The starting design was a 77-residue minibinder directed at a DUF1566 domain-containing protein from Pseudomonas. All structures here are computer models, and every binding outcome is a prediction drawn from them rather than a measurement.

Target: MTTKNIELPAIGQPFPGQGGIYAGFMPARNGAEGYHLILGDELPGRFEWGPYDDLAQATSLVDGLANTKALLAADGTYPAAQGAAAHTAEGRADFYLPAAAELYEIWLNLNGKLAGWVWSSSQRSADSAFYVGFDDGNQHDTGKLYELRVRPVRRFIQ

Starting design: MLKNLSKEEKVEIMYKLAKEKYPEIKNIDDTEDLNVYYDKYKEEIYNYFVEKYGPGGSTQILYRAFSKAWKQIKAEQ

Predicted structure:
């Protein structure tokens, strides 16, 4: 009797059974289906992005799931992506490291509720990757060996 | 050359440098504040290493040494 359409909580509220907070919606674009973002808890500690002077295949500014998969498949250690992908909550294990645009959407929706510098899965160069500063919403890049916060996300599709 | 120093040598040199020239990092408790501090001084630190040990390496490799030296200083308190 239950339809596949689940009532969405308000932005910023827990989404029961989904592993976190309802943090926004990424609309369909470029042939890809839209999806809702579930924001997991901040991981304890701080994380490097990955090896410097090395180009990974994580180049999407929008698709953090694809980026995370590319980082997990690459040679080397990618602590931010590995930490995000290892996260579980409420039986969900499909978390990933959000792309720059996914973090920006979260900032737009949760402005003032989050803090600090958070890694995205989006590579900028052989030596740098993008992050979002939640205090001011600025998208920046910094060296891959710097240790920043990680907030894993997952997708919910009706 | 700077790039020929081992990671242990870089940390040892950086620990001594930090205690002598950057002692205020003992009062930094958050990695984000350490990152801001390092960004301010990273070119000075890199130039110190180049002058003493020759060119090569990068400010990012030296960040690892700086972060590890900072963690050692914090652990001693």
């Amino acid at each position: 009797m239950t339809t596949k359409n689940i009532e969405l909580p308000a932005i910023g509220q827990p989404f029961p059974g989904q592993g976190g907070i309802y943090a926004g919606f990424m609309p369909a674009r470029n042939g890809a289906e839209g999806y809702h973002l579930i924001l997991g808890d901040e991981l304890p500690g701080r994380f490097e992005w990955g090896p410097y002077d090395d180009l990974a295949q994580a180049t999407s500014l929008v698709d953090g799931l694809a980026n995370t998969k590319a980082l997990l498949a690459a040679d080397g250690t990618y602590p931010a992506a590995q930490g995000a992908a290892a996260h579980t909550a409420e039986g969900r294990a499909d978390f990933y490291l959000p792309a720059a645009a996914e973090l920006y959407e979260i900032w737009l929706n949760l402005n003032g509720k989050l803090a600090g510098w958070v890694w995205s899965s989006s590579q900028r160069s052989a030596d740098s990757a993008f992050y979002v500063g939640f205090d001011d919403g600025n998208q920046h890049d910094t060296g891959k060996l710097y240790e920043l916060r990680v907030r894993p996300v997952r997708r919910f599709i009706q | 050359m700077l790039k020929n120093l081992s990671k242990e040598e870089k940390v040892e040199i950086m620990y001594k440098l930090a205690k002598e020239k950057y002692p205020e990092i003992k009062n930094i408790d958050d990695t984000e504040d350490l990152n801001v501090y390092y960004d301010k001084y990273k070119e000075e630190i890199y130039n110190y290493f180049v002058e003493k040990y020759g060119p090569g390496g990068s400010t990012q490799i030296l960040y690892r040494a700086f972060s590890k030296a900072w963690k050692q200083i914090k652990a001693e308190q």

The binder rested its third and fourth helices against a site made mostly of loops. From helix 3, Glu32 paired with target Arg149, while Asn35, Tyr38 and Asp39 gathered around target Tyr146. From helix 4, Gln60 hydrogen-bonded to the target's backbone, Tyr63 lay against target Leu145 and Tyr146, and Arg64 and Lys71 formed salt bridges with target Glu48 and Glu147, respectively. Each variant was made from the running best and compared with it, and all substitutions were in the binder.

## Variant 1: Q60M

Q60M, in helix 4, was predicted to destabilize the complex. Gln60 had hydrogen-bonded to the backbone of target Asp127 and Lys144, and with methionine the binder could not be placed reliably. Methionine has similar reach but lacks the amide, which suggests that those bonds mattered.

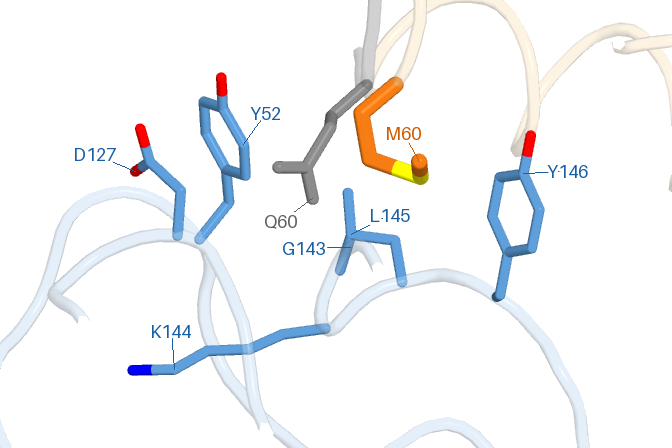
Q60M near target Asp127, Gly143 and Lys144, with the old side chain in gray, the new one in orange and target residues in blue. The close-ups each come from a single predicted structure, whose polar contacts are dashed; some don't hold up in repeat predictions, and the text doesn't count them.

## Variant 2: T31N

T31N, in helix 3, came out ahead in the prediction and became the running best. Thr31 had touched target Arg46 and Glu147. Asn31 stayed against Arg46 and hydrogen-bonded to Glu147, perhaps because its neutral amide could reach that carboxylate. The gain came although binder Asp30 lost its salt bridge with Arg46 and binder Glu32 sat close to the like-charged target Asp135.

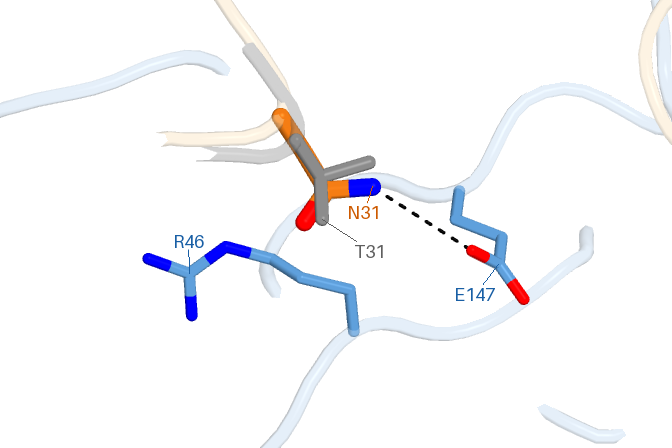
T31N beside target Arg46 and Glu147.

## Variant 3: P55E

P55E, in a binder loop, was predicted to stabilize the complex greatly and was carried forward. Neither proline nor glutamate made lasting contact with the target. The salt bridge between binder Asp30 and target Arg46 returned, but that hardly explains so large a gain. Replacing a rigid proline may have let the loop settle differently.

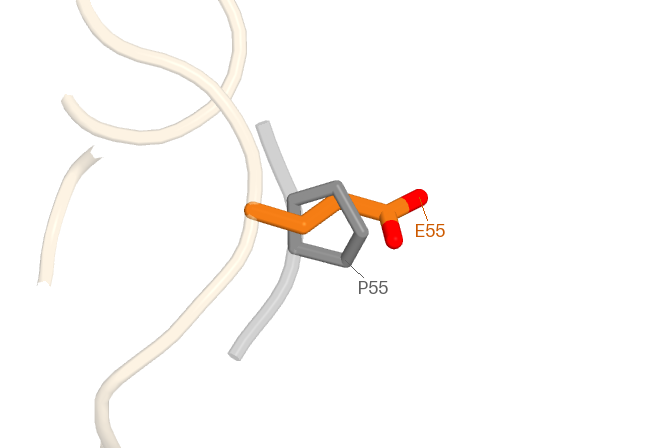
P55E, with no target residue near enough to draw.

## Variant 4: K10L and Y38F

Together, K10L in helix 1 and Y38F in helix 3 were predicted to be beneficial, and both joined the running best. Position 10 stayed clear of the target. Tyr38 had by now only grazed target Tyr146, whereas Phe38, lacking the hydroxyl, sat firmly against it. Binder Asp30 lost its salt bridge again. Closer aromatic contact may have helped, but neither substitution was tried alone.

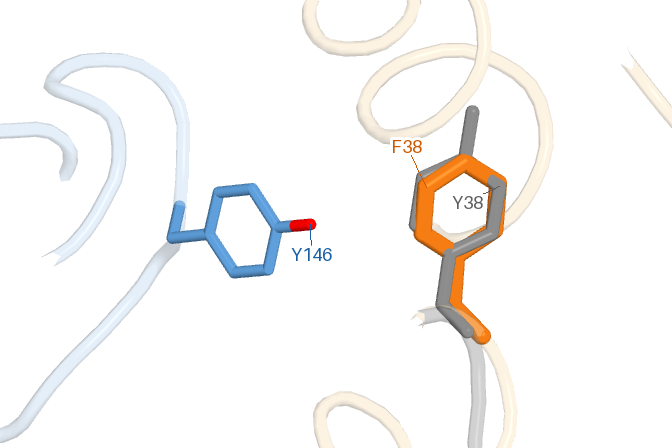
Y38F beside target Tyr146.

## Variant 5: D39L

With D39L, in helix 3, the design fell far behind in the prediction. Asp39 had both touched target Tyr146 and hydrogen-bonded to it, while leucine could only touch it. Binder Tyr63 also lost a hydrogen bond to the backbone of target Glu147, present in the running best. Nonpolar contact apparently could not replace the polar one.

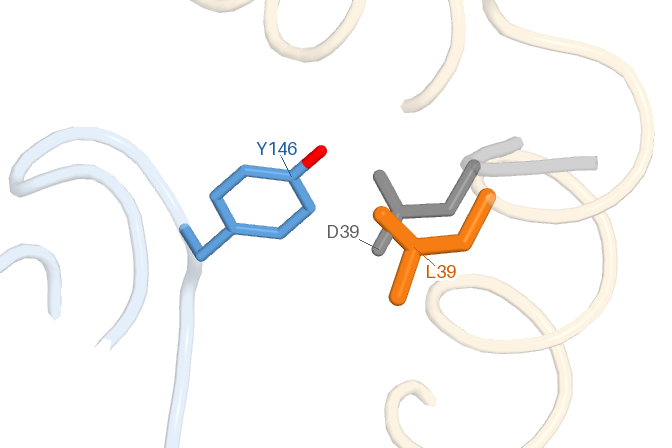
D39L beside target Tyr146.

## Variant 6: N31D and N35L

Combining N31D and N35L in helix 3 was predicted to be strongly deleterious. Asp31 still touched target Arg46 but put a negative charge near target Glu147. Leu35 lay against target Trp117 and Tyr146, as Asn35 had. Elsewhere, binder Asp39 let go of Tyr146, and binder Tyr63 left target Leu145. Charge repulsion was a plausible cause, though this variant could not separate the two substitutions.

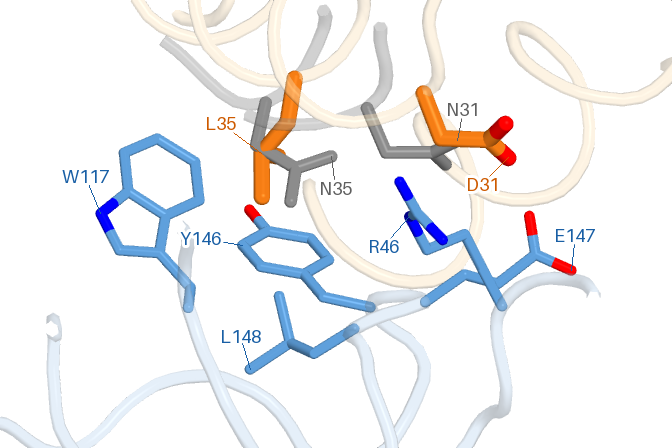
N31D and N35L among target Arg46, Trp117, Tyr146 and Glu147.

## Variant 7: Y63F

Y63F, in helix 4, was predicted to destabilize the complex severely. Phe63 kept the contact with target Tyr146 but lost both the contact with Leu145 and the hydrogen bond to the Glu147 backbone. Binder Asn31 regained a bond to Glu147 that had lapsed, without making up the difference. The tyrosine hydroxyl probably held the ring in position.

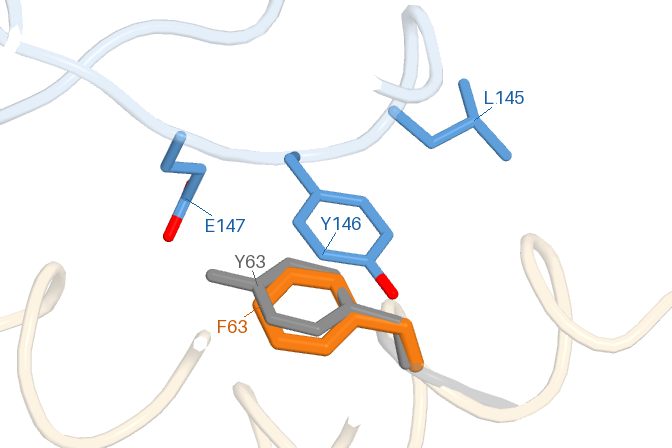
Y63F with target Leu145, Tyr146 and Glu147.

## Variant 8: N35F and R64H

N35F in helix 3, paired with R64H in helix 4, came out far behind in the prediction. Asn35 had nestled against target Trp117 and Tyr146, and Arg64 had paired with target Glu48. The variant had no dependable modeled position. Phenylalanine may have crowded its site, or the shorter, mostly neutral histidine may have failed to pair with Glu48.

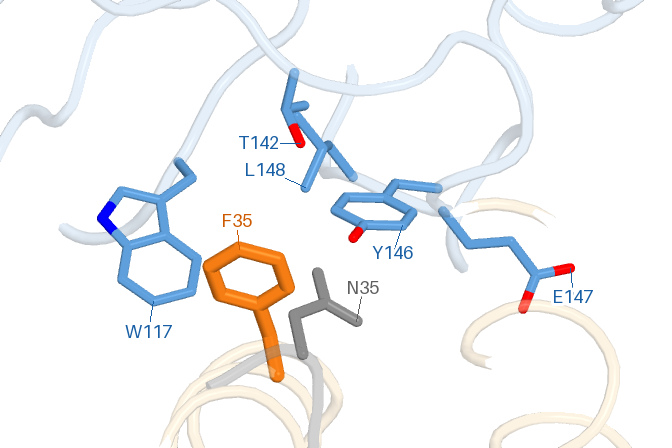
N35F near target Trp117 and Tyr146.

## Variant 9: E32S

A large predicted destabilization followed E32S in helix 3. Glu32 had lain along target Gly116 and Trp117, hydrogen-bonded to the Trp117 backbone and formed a salt bridge with Arg149. With serine, the placement of the binder became uncertain. A short, uncharged side chain presumably could not do those jobs.

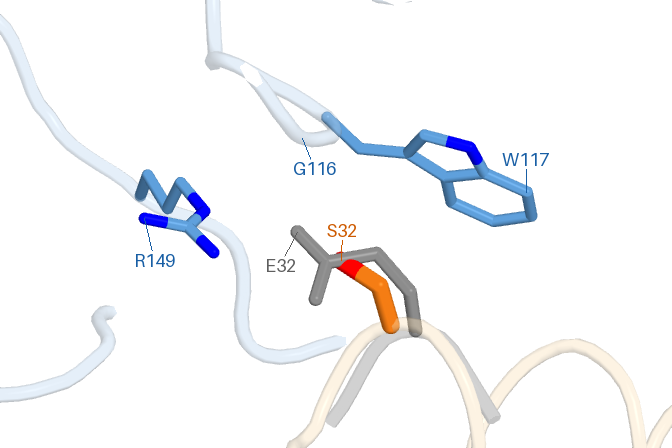
E32S near target Gly116, Trp117 and Arg149.

## Variant 10: D39W and Q60D

D39W in helix 3 and Q60D in helix 4 were jointly predicted to be highly deleterious. Trp39 kept a hydrogen bond to target Tyr146 and also reached Trp117. Gln60 had bonded to the backbone of target Asp127, Lys144 and Leu145, but the shorter Asp60 only brushed that region. Binder Tyr63 lost its backbone bond, while Asp30 recovered its salt bridge. The contacts pointed toward position 60, although neither substitution was isolated.

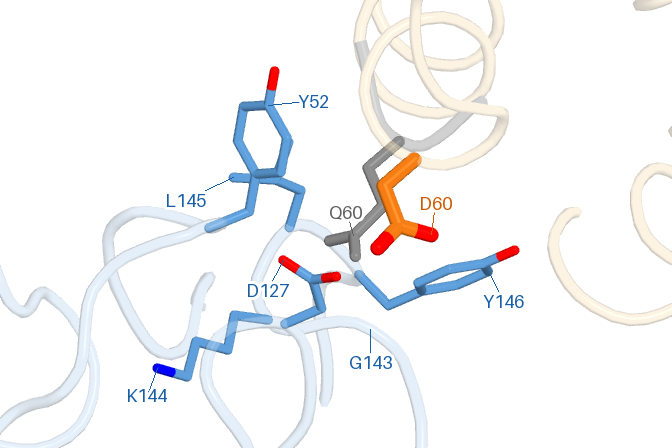
Q60D near target Asp127, Lys144 and Leu145.

## Variant 11: N35D

N35D, in helix 3, put the design far behind in the prediction. Asp35 still touched target Tyr146 but no longer Trp117, and binder Tyr63 lost its bond to the target backbone. Aspartate has nearly the shape of asparagine, so the likely problem was placing a charge between aromatic rings.

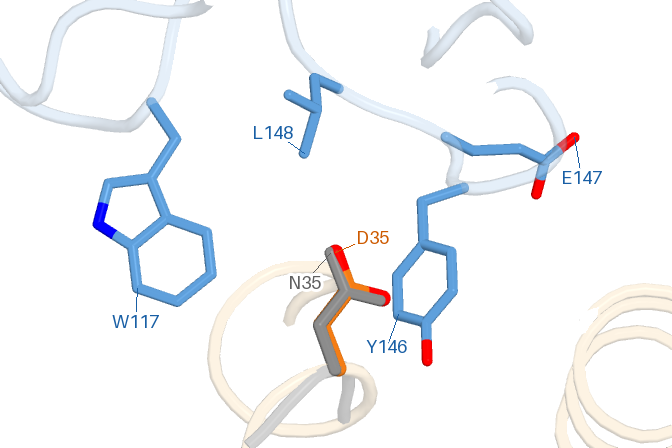
N35D with target Trp117 and Tyr146.

## Variant 12: R64W

The prediction for R64W, in helix 4, was strongly deleterious. Arg64 had paired with target Glu48 and leaned on Leu145, and tryptophan merely skimmed both. Binder Tyr63 and Ser67 lost their hydrogen bonds to target Glu147, although Asn31 gained one and Asp30 paired with target Arg46. A rigid, neutral ring seemed a poor replacement for a long, positive side chain.

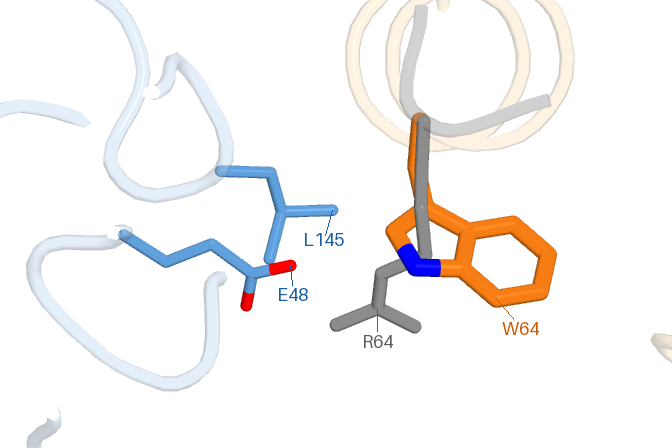
R64W beside target Glu48 and Leu145.

## Variant 13: Q60V

Q60V, in helix 4, was predicted to destabilize the complex greatly. Besides its backbone bonds, Gln60 had fitted against target Tyr52, Gly143 and Leu145, and with valine no trustworthy arrangement emerged. As with methionine and aspartate, the result suggested a need for both glutamine's length and its amide.

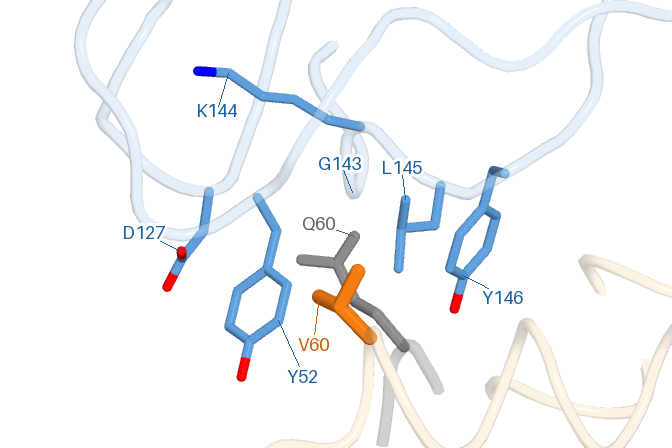
Q60V among target Tyr52, Asp127, Gly143, Lys144 and Leu145.

## Variant 14: S58A

S58A, in the loop before helix 4, came out far behind in the prediction. Alanine touched target Tyr52 as serine had, so the local contact did not explain the loss. Farther off, binder Asp39 eased away from target Tyr146, and binder Tyr63 lost its backbone bond. The serine hydroxyl may have helped shape the binder itself.

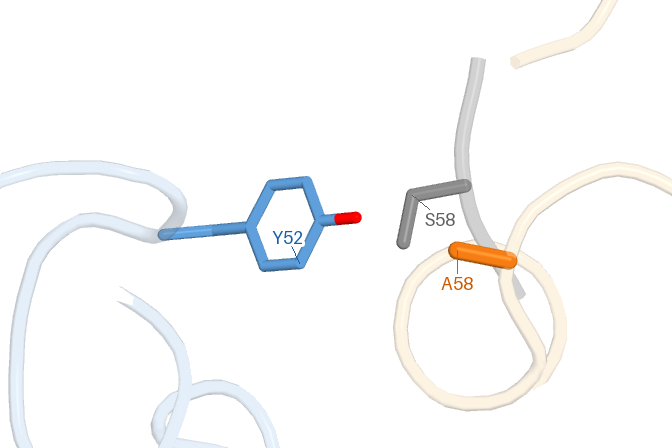
S58A beside target Tyr52.

## Variant 15: F38M

For F38M, in helix 3, the predicted effect was highly deleterious. Met38 still touched target Tyr146, but binder Tyr63 lost its contact with target Leu145 and its bond to the Glu147 backbone. A flat ring at position 38 may have supported this cluster better than a flexible chain.

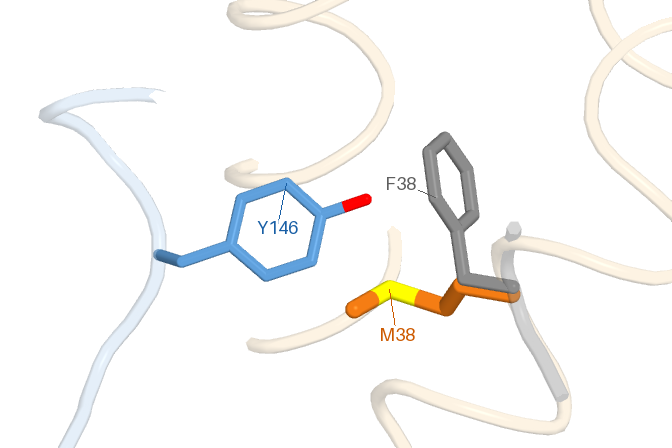
F38M beside target Tyr146.

## Variant 16: P23K and Y41N

P23K in helix 2 and Y41N in helix 3 were together predicted to destabilize the complex sharply. Neither position kept up a contact with the target, before or after, and binder Asn35 even gained a bond to the backbone of target Glu147. The interface offered no explanation, though either substitution might have disturbed the binder's fold.

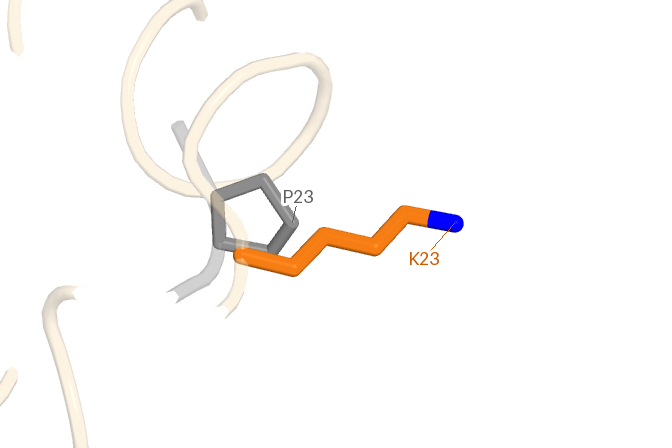
P23K, with no target residue close enough to show.

## Variant 17: N31D

On its own, N31D in helix 3 came out far behind in the prediction. Asn31 had rested against target Arg46, and with aspartate the binder's position could not be modeled with confidence. Repulsion from target Glu147 plausibly outweighed any attraction to Arg46. This substitution alone could therefore have accounted for variant 6, leaving the effect of N35L unknown.

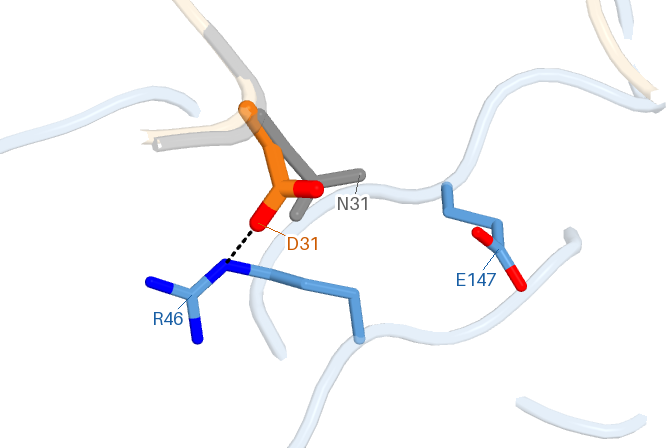
N31D near target Arg46 and Glu147.

## What the predictions favor

The best design overall was variant 4, carrying K10L, T31N, Y38F and P55E. It came out far ahead of the start in the prediction, with a confidently modeled interface.

Final design: MLKNLSKEELVEIMYKLAKEKYPEIKNIDDNEDLNVYFDKYKEEIYNYFVEKYGEGGSTQILYRAFSKAWKQIKAEQ

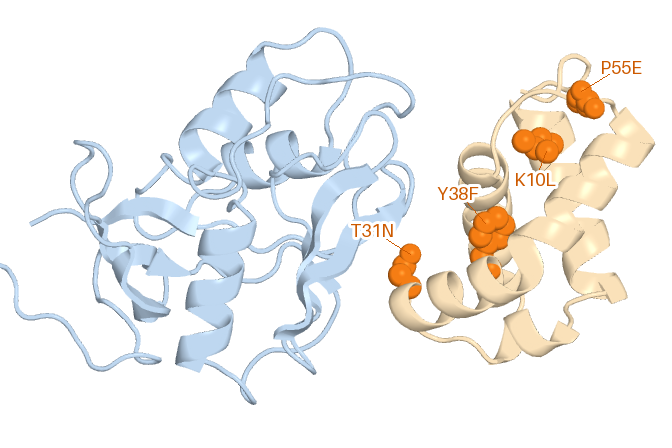
The whole final complex, with the target in pale blue, the binder in pale orange and the side chains that differ from the start as orange spheres.

The predictions favored a binder that surrounded the target loop from Gly143 to Glu147 with well-matched polar groups and rings. On helix 4, that meant glutamine at 60 and tyrosine at 63 to bond to the target backbone, and arginine at 64 to pair with target Glu48. Binder Ser67 and Lys71 also engaged target Glu147 but were never varied.

On helix 3, the models preferred glutamate at 32 for target Arg149 and Trp117, neutral asparagines at 31 and 35, and an aromatic ring at 38 with aspartate at 39 for target Tyr146. In the binder's loop, they favored serine at 58 and glutamate over proline at 55, although position 55 lay off the interface.

The changes to avoid, by these predictions, were a negative charge at 31 or 35, loss of the charge at 32 or 64, and replacement of a hydrogen-bonding side chain at 39, 60 or 63 with a nonpolar one, even one of similar size.